# Shaping a nanobody against a DUF3291 protein

Target, a DUF3291 domain-containing protein from Skeletonema marinoi: MTTDMNLVSITGFVTKDLLSTIKFLYYTSRAFKSAQIAEGNISSTTFKDADIFMTLTVWEDKESMRKFYLGGEHREAMRQTKPLGLYAKVHSYLTDEVPTTEEAIKIWRNDGRIVHGEPDPKYGDEIVSDEDVSTECIGV

Starting nanobody: QVQLQESGGGLVQPGGSLRLSCAASGDINKFFMNGWYRQSPGKQRELVATIVLGRFTAHVYSVKGRFTISRENAKNAWYLQMNSLKPEDTGVYYCHAMTYDLEESWGQGTQVTVSS

Predicted complex (target, then binder):
């Protein structure tokens, strides 16, 4: 097998406080161990950028990642951790070259989709102004 | 059942330093969380610093920049380096560990006294 595309998933999560951080790490560590042994997982890495808890996972294909994502352990971890967070952003894409953690941070900042919390320039998001939004209902 | 043994407490003047050590029986890799708590006179026991998953450290705001938690897997031990000590740091310091099965263990406590 020569060069094939792999699915890369980059997640970043910001917790509310120390207790939330401890709970977040507890639930996600159990799901993360399951990712490491999941069919089609090529690699799984956790790291931190400032206050952001990040993961970088690499999968043989999108279906392998979806099977894990929809699995009970991952789903339970998401349910338990969502209320612990201030902000979360995710990004997945196909590539033939796995990013370094430094590259993954930049990709996550630029291309990530917010799944929890509000846009914040601290995490690379652009703030949409009122002038950029259709306002047919305003004011009159 | 894990046993924890603290050492390194004592009397020190303000601005001084101490290093607390906690030795654990058994394999340190079974711990989800390793930490240090303290109890000041008349107060509840409070978290001071923790290492989660052997990698992610956190310190309460009042000790950030002055205290550093670390873990040494080869020795089944973790440490609290306490610098720039203040009188308000006085108290009994307890090492703490929690397994992935949520079983907690505590040390007996070691007295730290910061007195001018």
């Amino acid at each position: 097998m020569t060069t094939d595309m792999n699915l890369v998933s980059i997640t970043g999560f910001v917790t509310k406080d120390l207790l939330s951080t401890i709970k977040f790490l507890y639930y996600t560590s159990r799901a993360f161990k399951s990712a490491q042994i999941a069919e089609g997982n090529i690699s799984s890495t956790t790291f931190k950028d400032a206050d952001i808890f990040m993961t970088l996972t690499v999968w043989e294909d999108k279906e392998s990642m979806r099977k894990f994502y929809l699995g009970g352990e991952h789903r339970e971890a998401m349910r338990q951790t969502k209320p612990l967070g201030l902000y979360a952003k995710v990004h997945s894409y196909l590539t033939d070259e796995v990013p370094t953690t430094e590259e993954a941070i930049k990709i996550w900042r630029n291309d990530g989709r917010i799944v929890h919390g509000e846009p914040d320039p601290k995490y690379g998001d652009e703030i949409v102004s009122d002038e950029d939004v259709s306002t047919e209902c305003i004011g009159v | 059942q894990v046993q924890l043994q603290e050492s390194g407490g004592g009397l020190v003047q303000p601005g001084g330093s101490l290093r607390l050590s906690c030795a654990a029986s058994g394999d340190i890799n079974k711990f989800f969380m390793n930490g240090w708590y303290r109890q000041s006179p008349g107060k509840q026991r409070e978290l001071v610093a923790t290492i989660v998953l052997g990698r992610f450290t956190a310190h309460v705001y009042s000790v950030k920049g002055r205290f550093t938690i670390s873990r040494e897997n080869a020795k089944n031990a973790w440490y609290l380096q306490m610098n720039s000590l203040k009188p308000e740091d006085t108290g009994v310091y307890y090492c703490h560990a929690m397994t992935y099965d949520l079983e907690e263990s505590w040390g007996q406590g070691t007295q730290v006294t910061v007195s001018s």

The site is a largely hydrophobic helix face, including target I22, L25, Y26 and S29, beside strands carrying T46, F47, K48 and F53. The nanobody meets the helix with all three CDRs and reaches the strands with CDR2. Its numbering is sequential, not an antibody scheme.

Nothing here is measured: the structures are predictions, and each outcome reflects a model's interface score. Every variant is built on and compared with the reference, the best design so far.

## 1. G54->N

Binder G54, in CDR2, makes no stable target contact. With asparagine, predicted binding is weaker and the model finds no convincing placement. Contacts don't explain this; the loop may need glycine's backbone freedom.

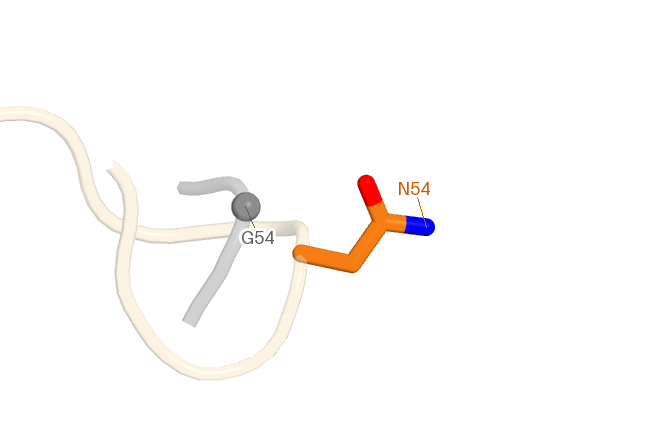
G54->N, with no target residue close enough to draw; close-ups show old side chains gray, new ones orange and target residues blue. Each close-up shows one of several predicted models, with close polar atoms joined by dashes; the text counts only contacts that most of the models share.

## 2. V52->I, R55->Q

In CDR2, V52 rests on target L25, and R55 hydrogen-bonds to T46, including its backbone. The variant is predicted to bind better and becomes the reference. I52 reaches both I22 and L25, Q55 keeps the hydrogen bonds, and binder F56 adds contact with F47. Fuller hydrophobic packing may help, though neither change is tested alone.

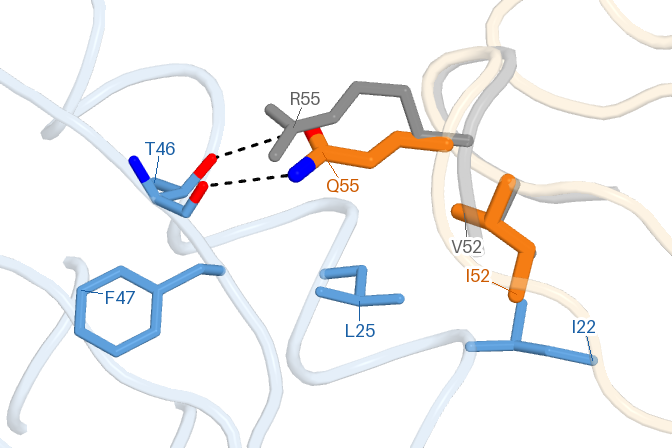
R55->Q and V52->I beside target I22, L25, T46 and F47.

## 3. L53->S, F56->V, L102->F

Binder L53 lies against target L25 and S29, F56 against L25, F47, K48 and F53, and CDR3's L102 against Y26. Predicted binding is much weaker, with no reliable docking. Shrinking two CDR2 side chains plausibly removes too much hydrophobic surface.

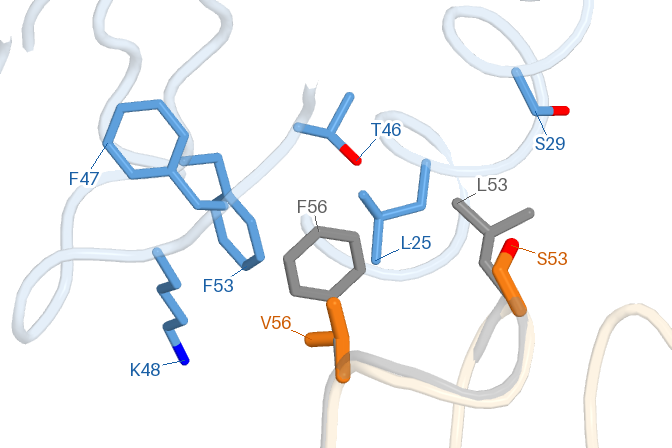
F56->V and L53->S laid onto the earlier pose, near target L25, S29, K48 and F53.

## 4. F56->Y, L102->S

Binder F56 bridges helix and strands, while L102 covers target Y26. The pair is computed to be unfavorable. Y56 keeps L25 and F53 and hydrogen-bonds to T46, but loses F47 and K48, and Q55 loses its bond to the T46 backbone. S102 leaves Y26. One new polar contact apparently cannot repay these losses.

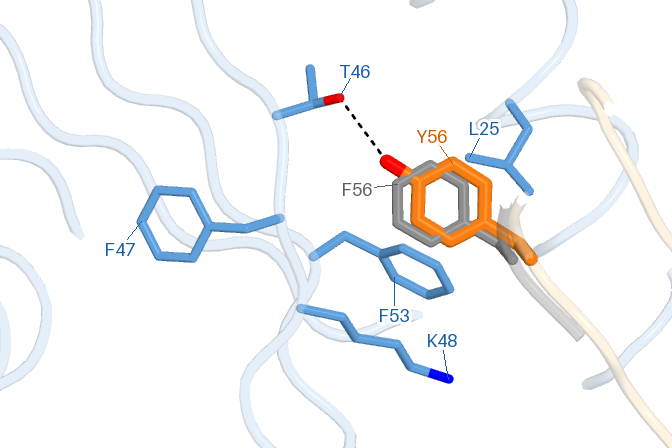
F56->Y among target L25, T46, F47, K48 and F53.

## 5. F32->Y, I52->F

Binder F32, in CDR1, contacts target L25 and Y26; I52 contacts I22 and L25. By the model, this variant is far less likely to bind, and its position is uncertain. Both side chains grow, perhaps crowding the helix.

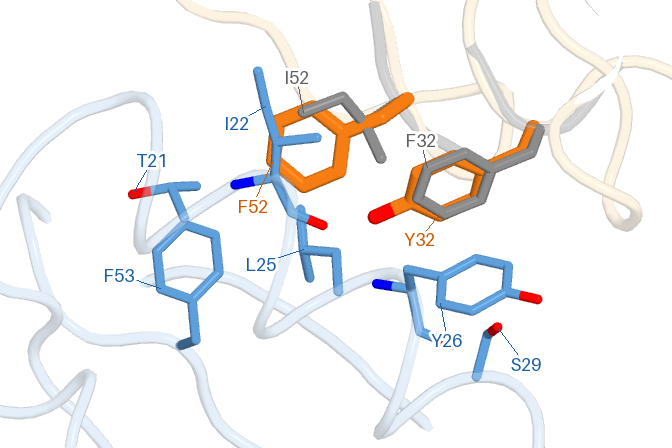
F32->Y and I52->F laid onto the earlier pose, near target I22, L25 and Y26.

## 6. F56->L, A58->V

Binder F56 spans target L25 and the strands, whereas A58, also in CDR2, only grazes L18. The variant is greatly inferior by the score, and no dependable complex emerges. Losing the broad aromatic ring is a plausible cause, though valine may contribute.

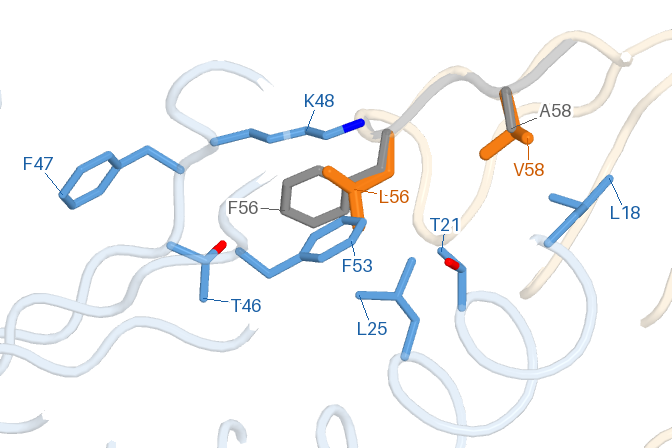
F56->L and A58->V laid onto the earlier pose, near target L18, L25, F47 and F53.

## 7. F56->L, L102->Y

The same F56 change now accompanies tyrosine in place of L102, which lies on target Y26. The variant is predicted to bind far worse, again without a convincing pose. The shared change points toward F56, without isolating it.

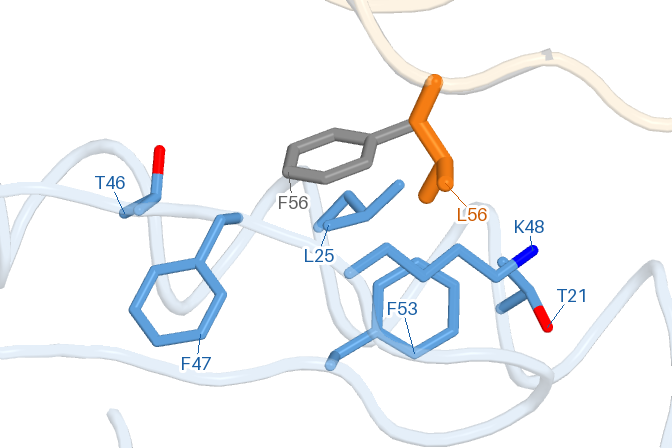
F56->L laid onto the earlier pose, near target L25, F47, K48 and F53.

## 8. A58->L

Binder A58 just brushes target L18. Leucine is computed to be favorable, and this becomes the reference. L58 packs against L18 and T21, so its longer side chain probably buries helix surface that alanine cannot reach.

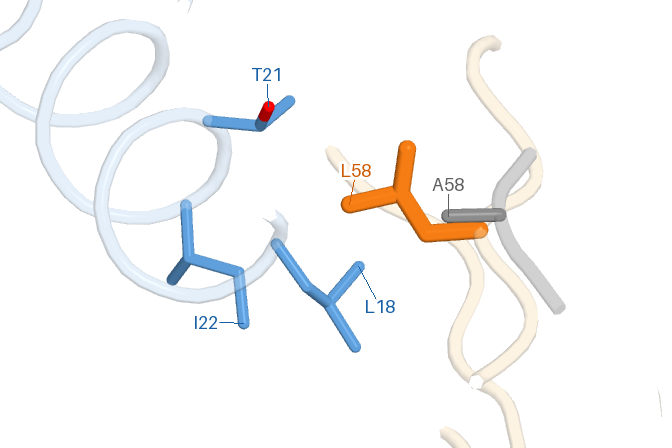
A58->L beside target L18, T21 and I22.

## 9. F32->L, I52->T, H59->D

Binder F32 and I52 together cover target I22, L25 and Y26, while CDR2's H59 skims L18. Predicted binding is weaker. The pose shifts: L32 meets Y26, S29 and R30 and hydrogen-bonds to S29 through its backbone, T52 keeps only L25, and D59 has no lasting contact. Binder M33 moves from I22 to L25 and Y26, and framework L47 from L18 to I22. The smaller side chains seem to hold the original arrangement poorly.

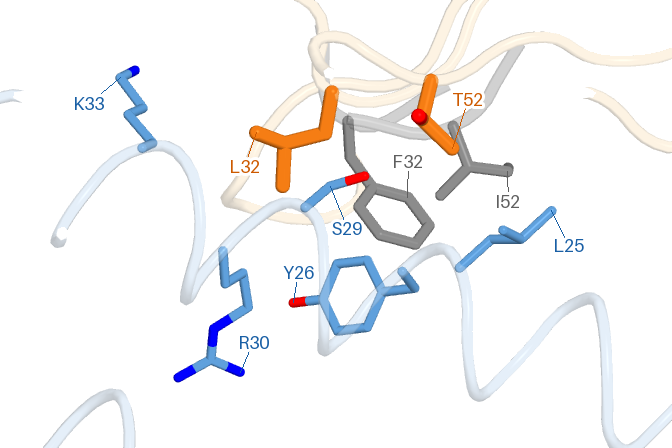
F32->L and I52->T, with the old binder laid onto the new pose, near target L25, Y26, S29 and R30.

## 10. Q55->H, L102->M

In the current reference, binder Q55 only lightly touches target T46 and F47, and L102 sits on Y26. The variant is inferior by the score. H55 still grazes T46 and M102 still covers Y26, so the contacts offer little explanation.

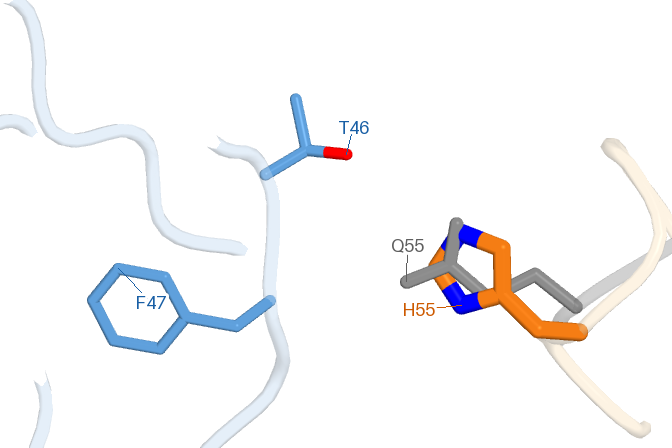
Q55->H beside target T46 and F47.

## 11. F56->L, L102->T

Binder F56 here contacts target L25, K48 and F53, and L102 contacts Y26. The model rates the variant less likely to bind. T102 retains Y26, but L56 hardly reaches L25 and leaves the strands, while binder L53 also loses L25. Leucine appears too small to bridge helix and strands.

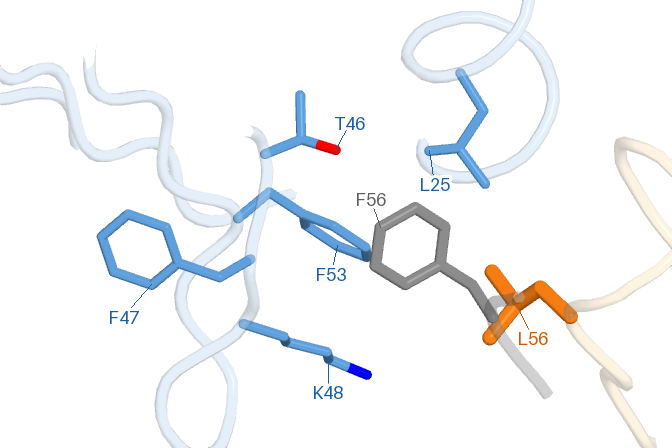
F56->L near target L25, K48 and F53.

## 12. L53->F, F56->Y, L102->I

Binder L53 touches target L25 and S29, F56 touches L25 and the strands, and L102 touches Y26. This combination is predicted to bind worse. Y56 and I102 preserve their contacts, but the new ring at 53 trades L25 for target F32. Binder Y100 gains K33, while M33 loses I22 and L47 loses L18. The extra bulk may ease the binder off that end of the helix.

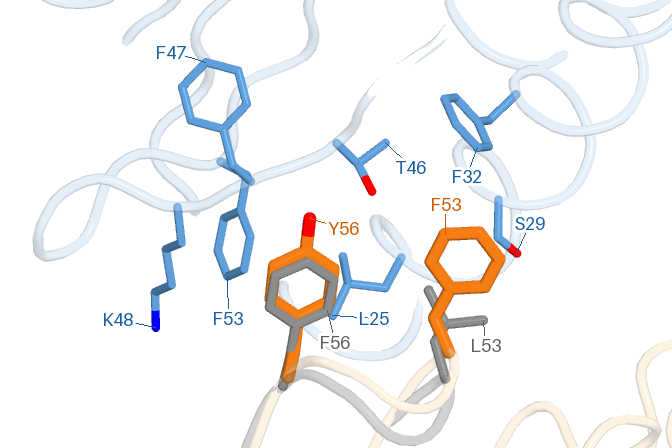
F56->Y and L53->F near target L25, S29, F32, K48 and F53.

## 13. L53->Y, L58->R

Both binder leucines lie on the helix, L53 at target L25 and S29, L58 at L18 and T21. Replacing them is computed to be strongly unfavorable, leaving the docking unresolved. Arginine's charge may suit the nonpolar patch badly, and tyrosine may be too bulky.

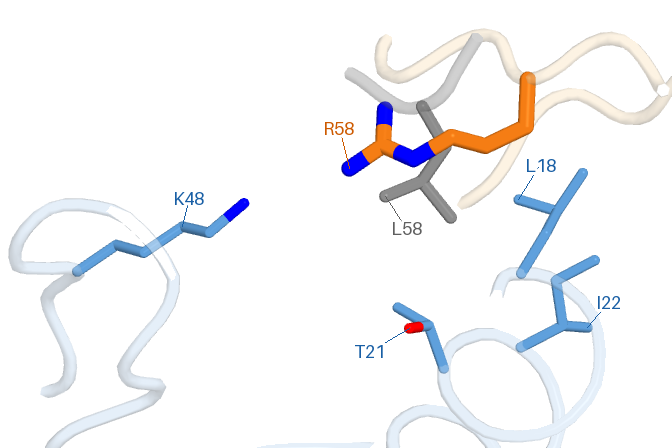
L58->R near target L18, T21, I22 and K48.

## 14. F32->L

Binder F32 presses against target L25 and Y26. With leucine as the only change, predicted binding is much weaker and no pose is trustworthy. The ring's broad packing surface probably matters. Variant 9 tolerated leucine somewhat better, but with other changes and a shifted pose.

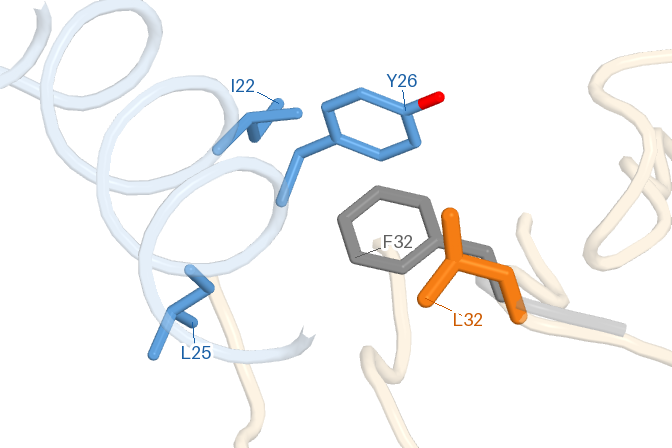
F32->L laid onto the earlier pose, near target I22, L25 and Y26.

## 15. K30->S, N34->V, L53->N

Binder K30 and N34, in CDR1, have no persistent target contacts; L53 rests on target L25 and S29. The variant is superior by the score and becomes the reference. N53 hydrogen-bonds to the L25 backbone, and binder F32 gains I22. S30 and V34 remain out of contact. The new bond may help, but so might indirect effects on CDR1.

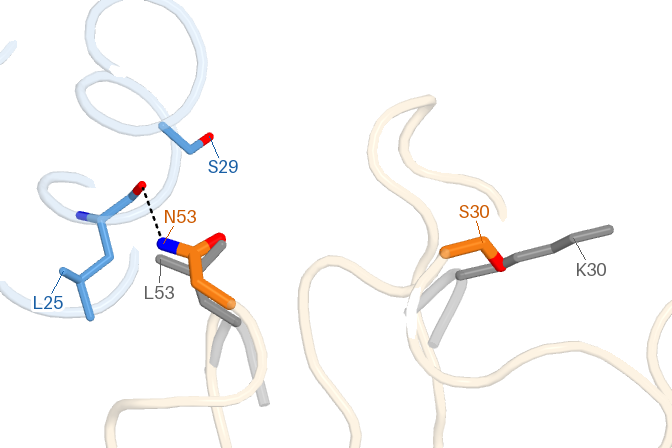
L53->N and K30->S, with target L25 and S29.

## 16. E104->H

Binder E104, in CDR3, does not steadily engage the target. Predicted binding is essentially unchanged, so the reference stays. H104 makes no stable contact either, which likely explains the indifference, although binder Y100 picks up target K33.

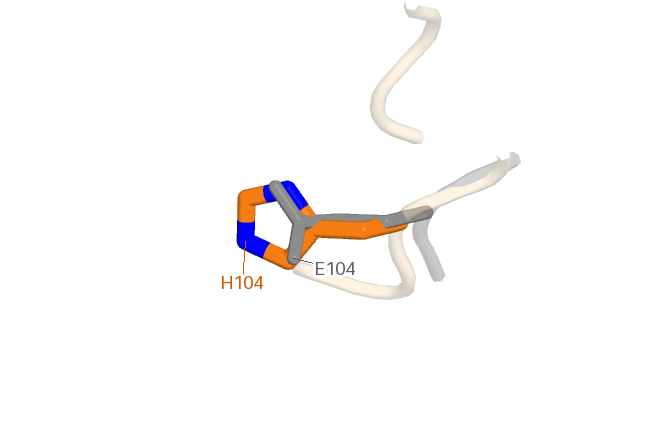
E104->H, with no target residue near enough to draw.

## 17. I52->P, N53->D, Y100->W

Binder I52 covers target I22 and L25, N53 bonds to the L25 backbone, and CDR3's Y100 bonds through its own backbone to Y26. The variant is predicted to bind much worse. D53 gains a hydrogen bond to S29 and a salt bridge with K33, and W100 keeps its backbone bond while packing on Y26, S29 and R30. However, P52 loses I22, and the bonds to the L25 and T46 backbones disappear. Proline may distort CDR2, and aspartate lacks asparagine's side-chain hydrogen-bond donor.

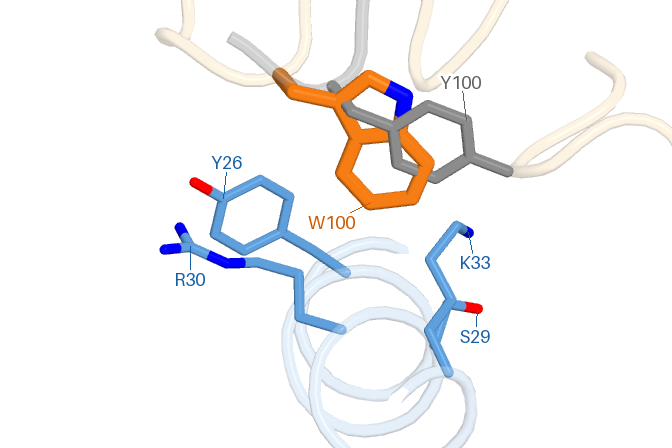
Y100->W beside target Y26, S29, R30 and K33.

## 18. L58->S, Y100->F

Binder L58 covers target L18 and T21, and the Y100 backbone bonds to Y26. By the model, the variant is much less likely to bind. S58 keeps only L18, and F100 merely skims Y26, S29 and K33. The hydrogen bonds from binder N53 and Q55 vanish too, suggesting that the whole interface loosens.

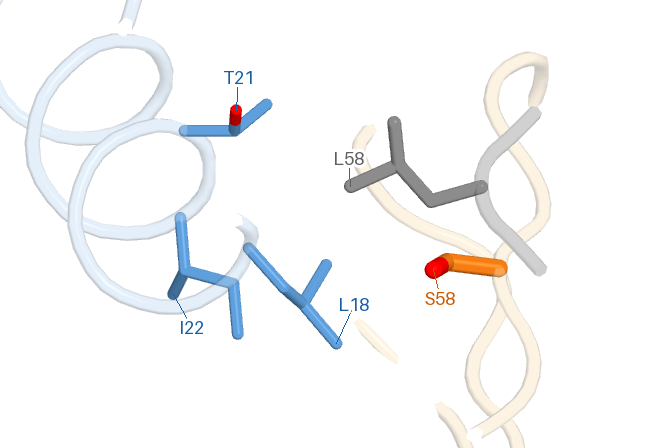
L58->S beside target L18, T21 and I22.

## What the target wants

Variant 15 is the best design, carrying K30->S, N34->V, V52->I, L53->N, R55->Q and A58->L. It is predicted to bind far better than the start, with moderate confidence in the modelled interface.

Final sequence: QVQLQESGGGLVQPGGSLRLSCAASGDINSFFMVGWYRQSPGKQRELVATIINGQFTLHVYSVKGRFTISRENAKNAWYLQMNSLKPEDTGVYYCHAMTYDLEESWGQGTQVTVSS

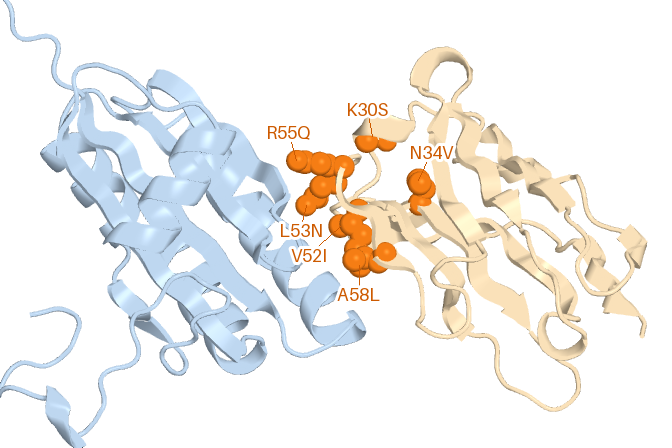
The final complex, target pale blue and binder pale orange, with side chains that differ from the start as orange spheres.

The predictions favor close hydrophobic coverage of the helix: binder F32 on target I22, L25 and Y26, I52 on I22 and L25, L58 on L18 and T21, framework L47 on L18, and L102 on Y26. Binder F56 links L25 to the strands, and every variant replacing it fares worse, though always with other changes. Single changes directly support phenylalanine at 32, glycine at 54 and leucine at 58.

Around this core, the model favors neutral hydrogen bonding: binder N53 to the target L25 backbone, Q55 to T46, and the Y100 backbone to Y26. It argues against shrinking the aromatics at 32 and 56 or replacing G54. More tentatively, it disfavors rings at 52 or 53, polar residues at 58, and new peripheral contacts gained at the expense of the core.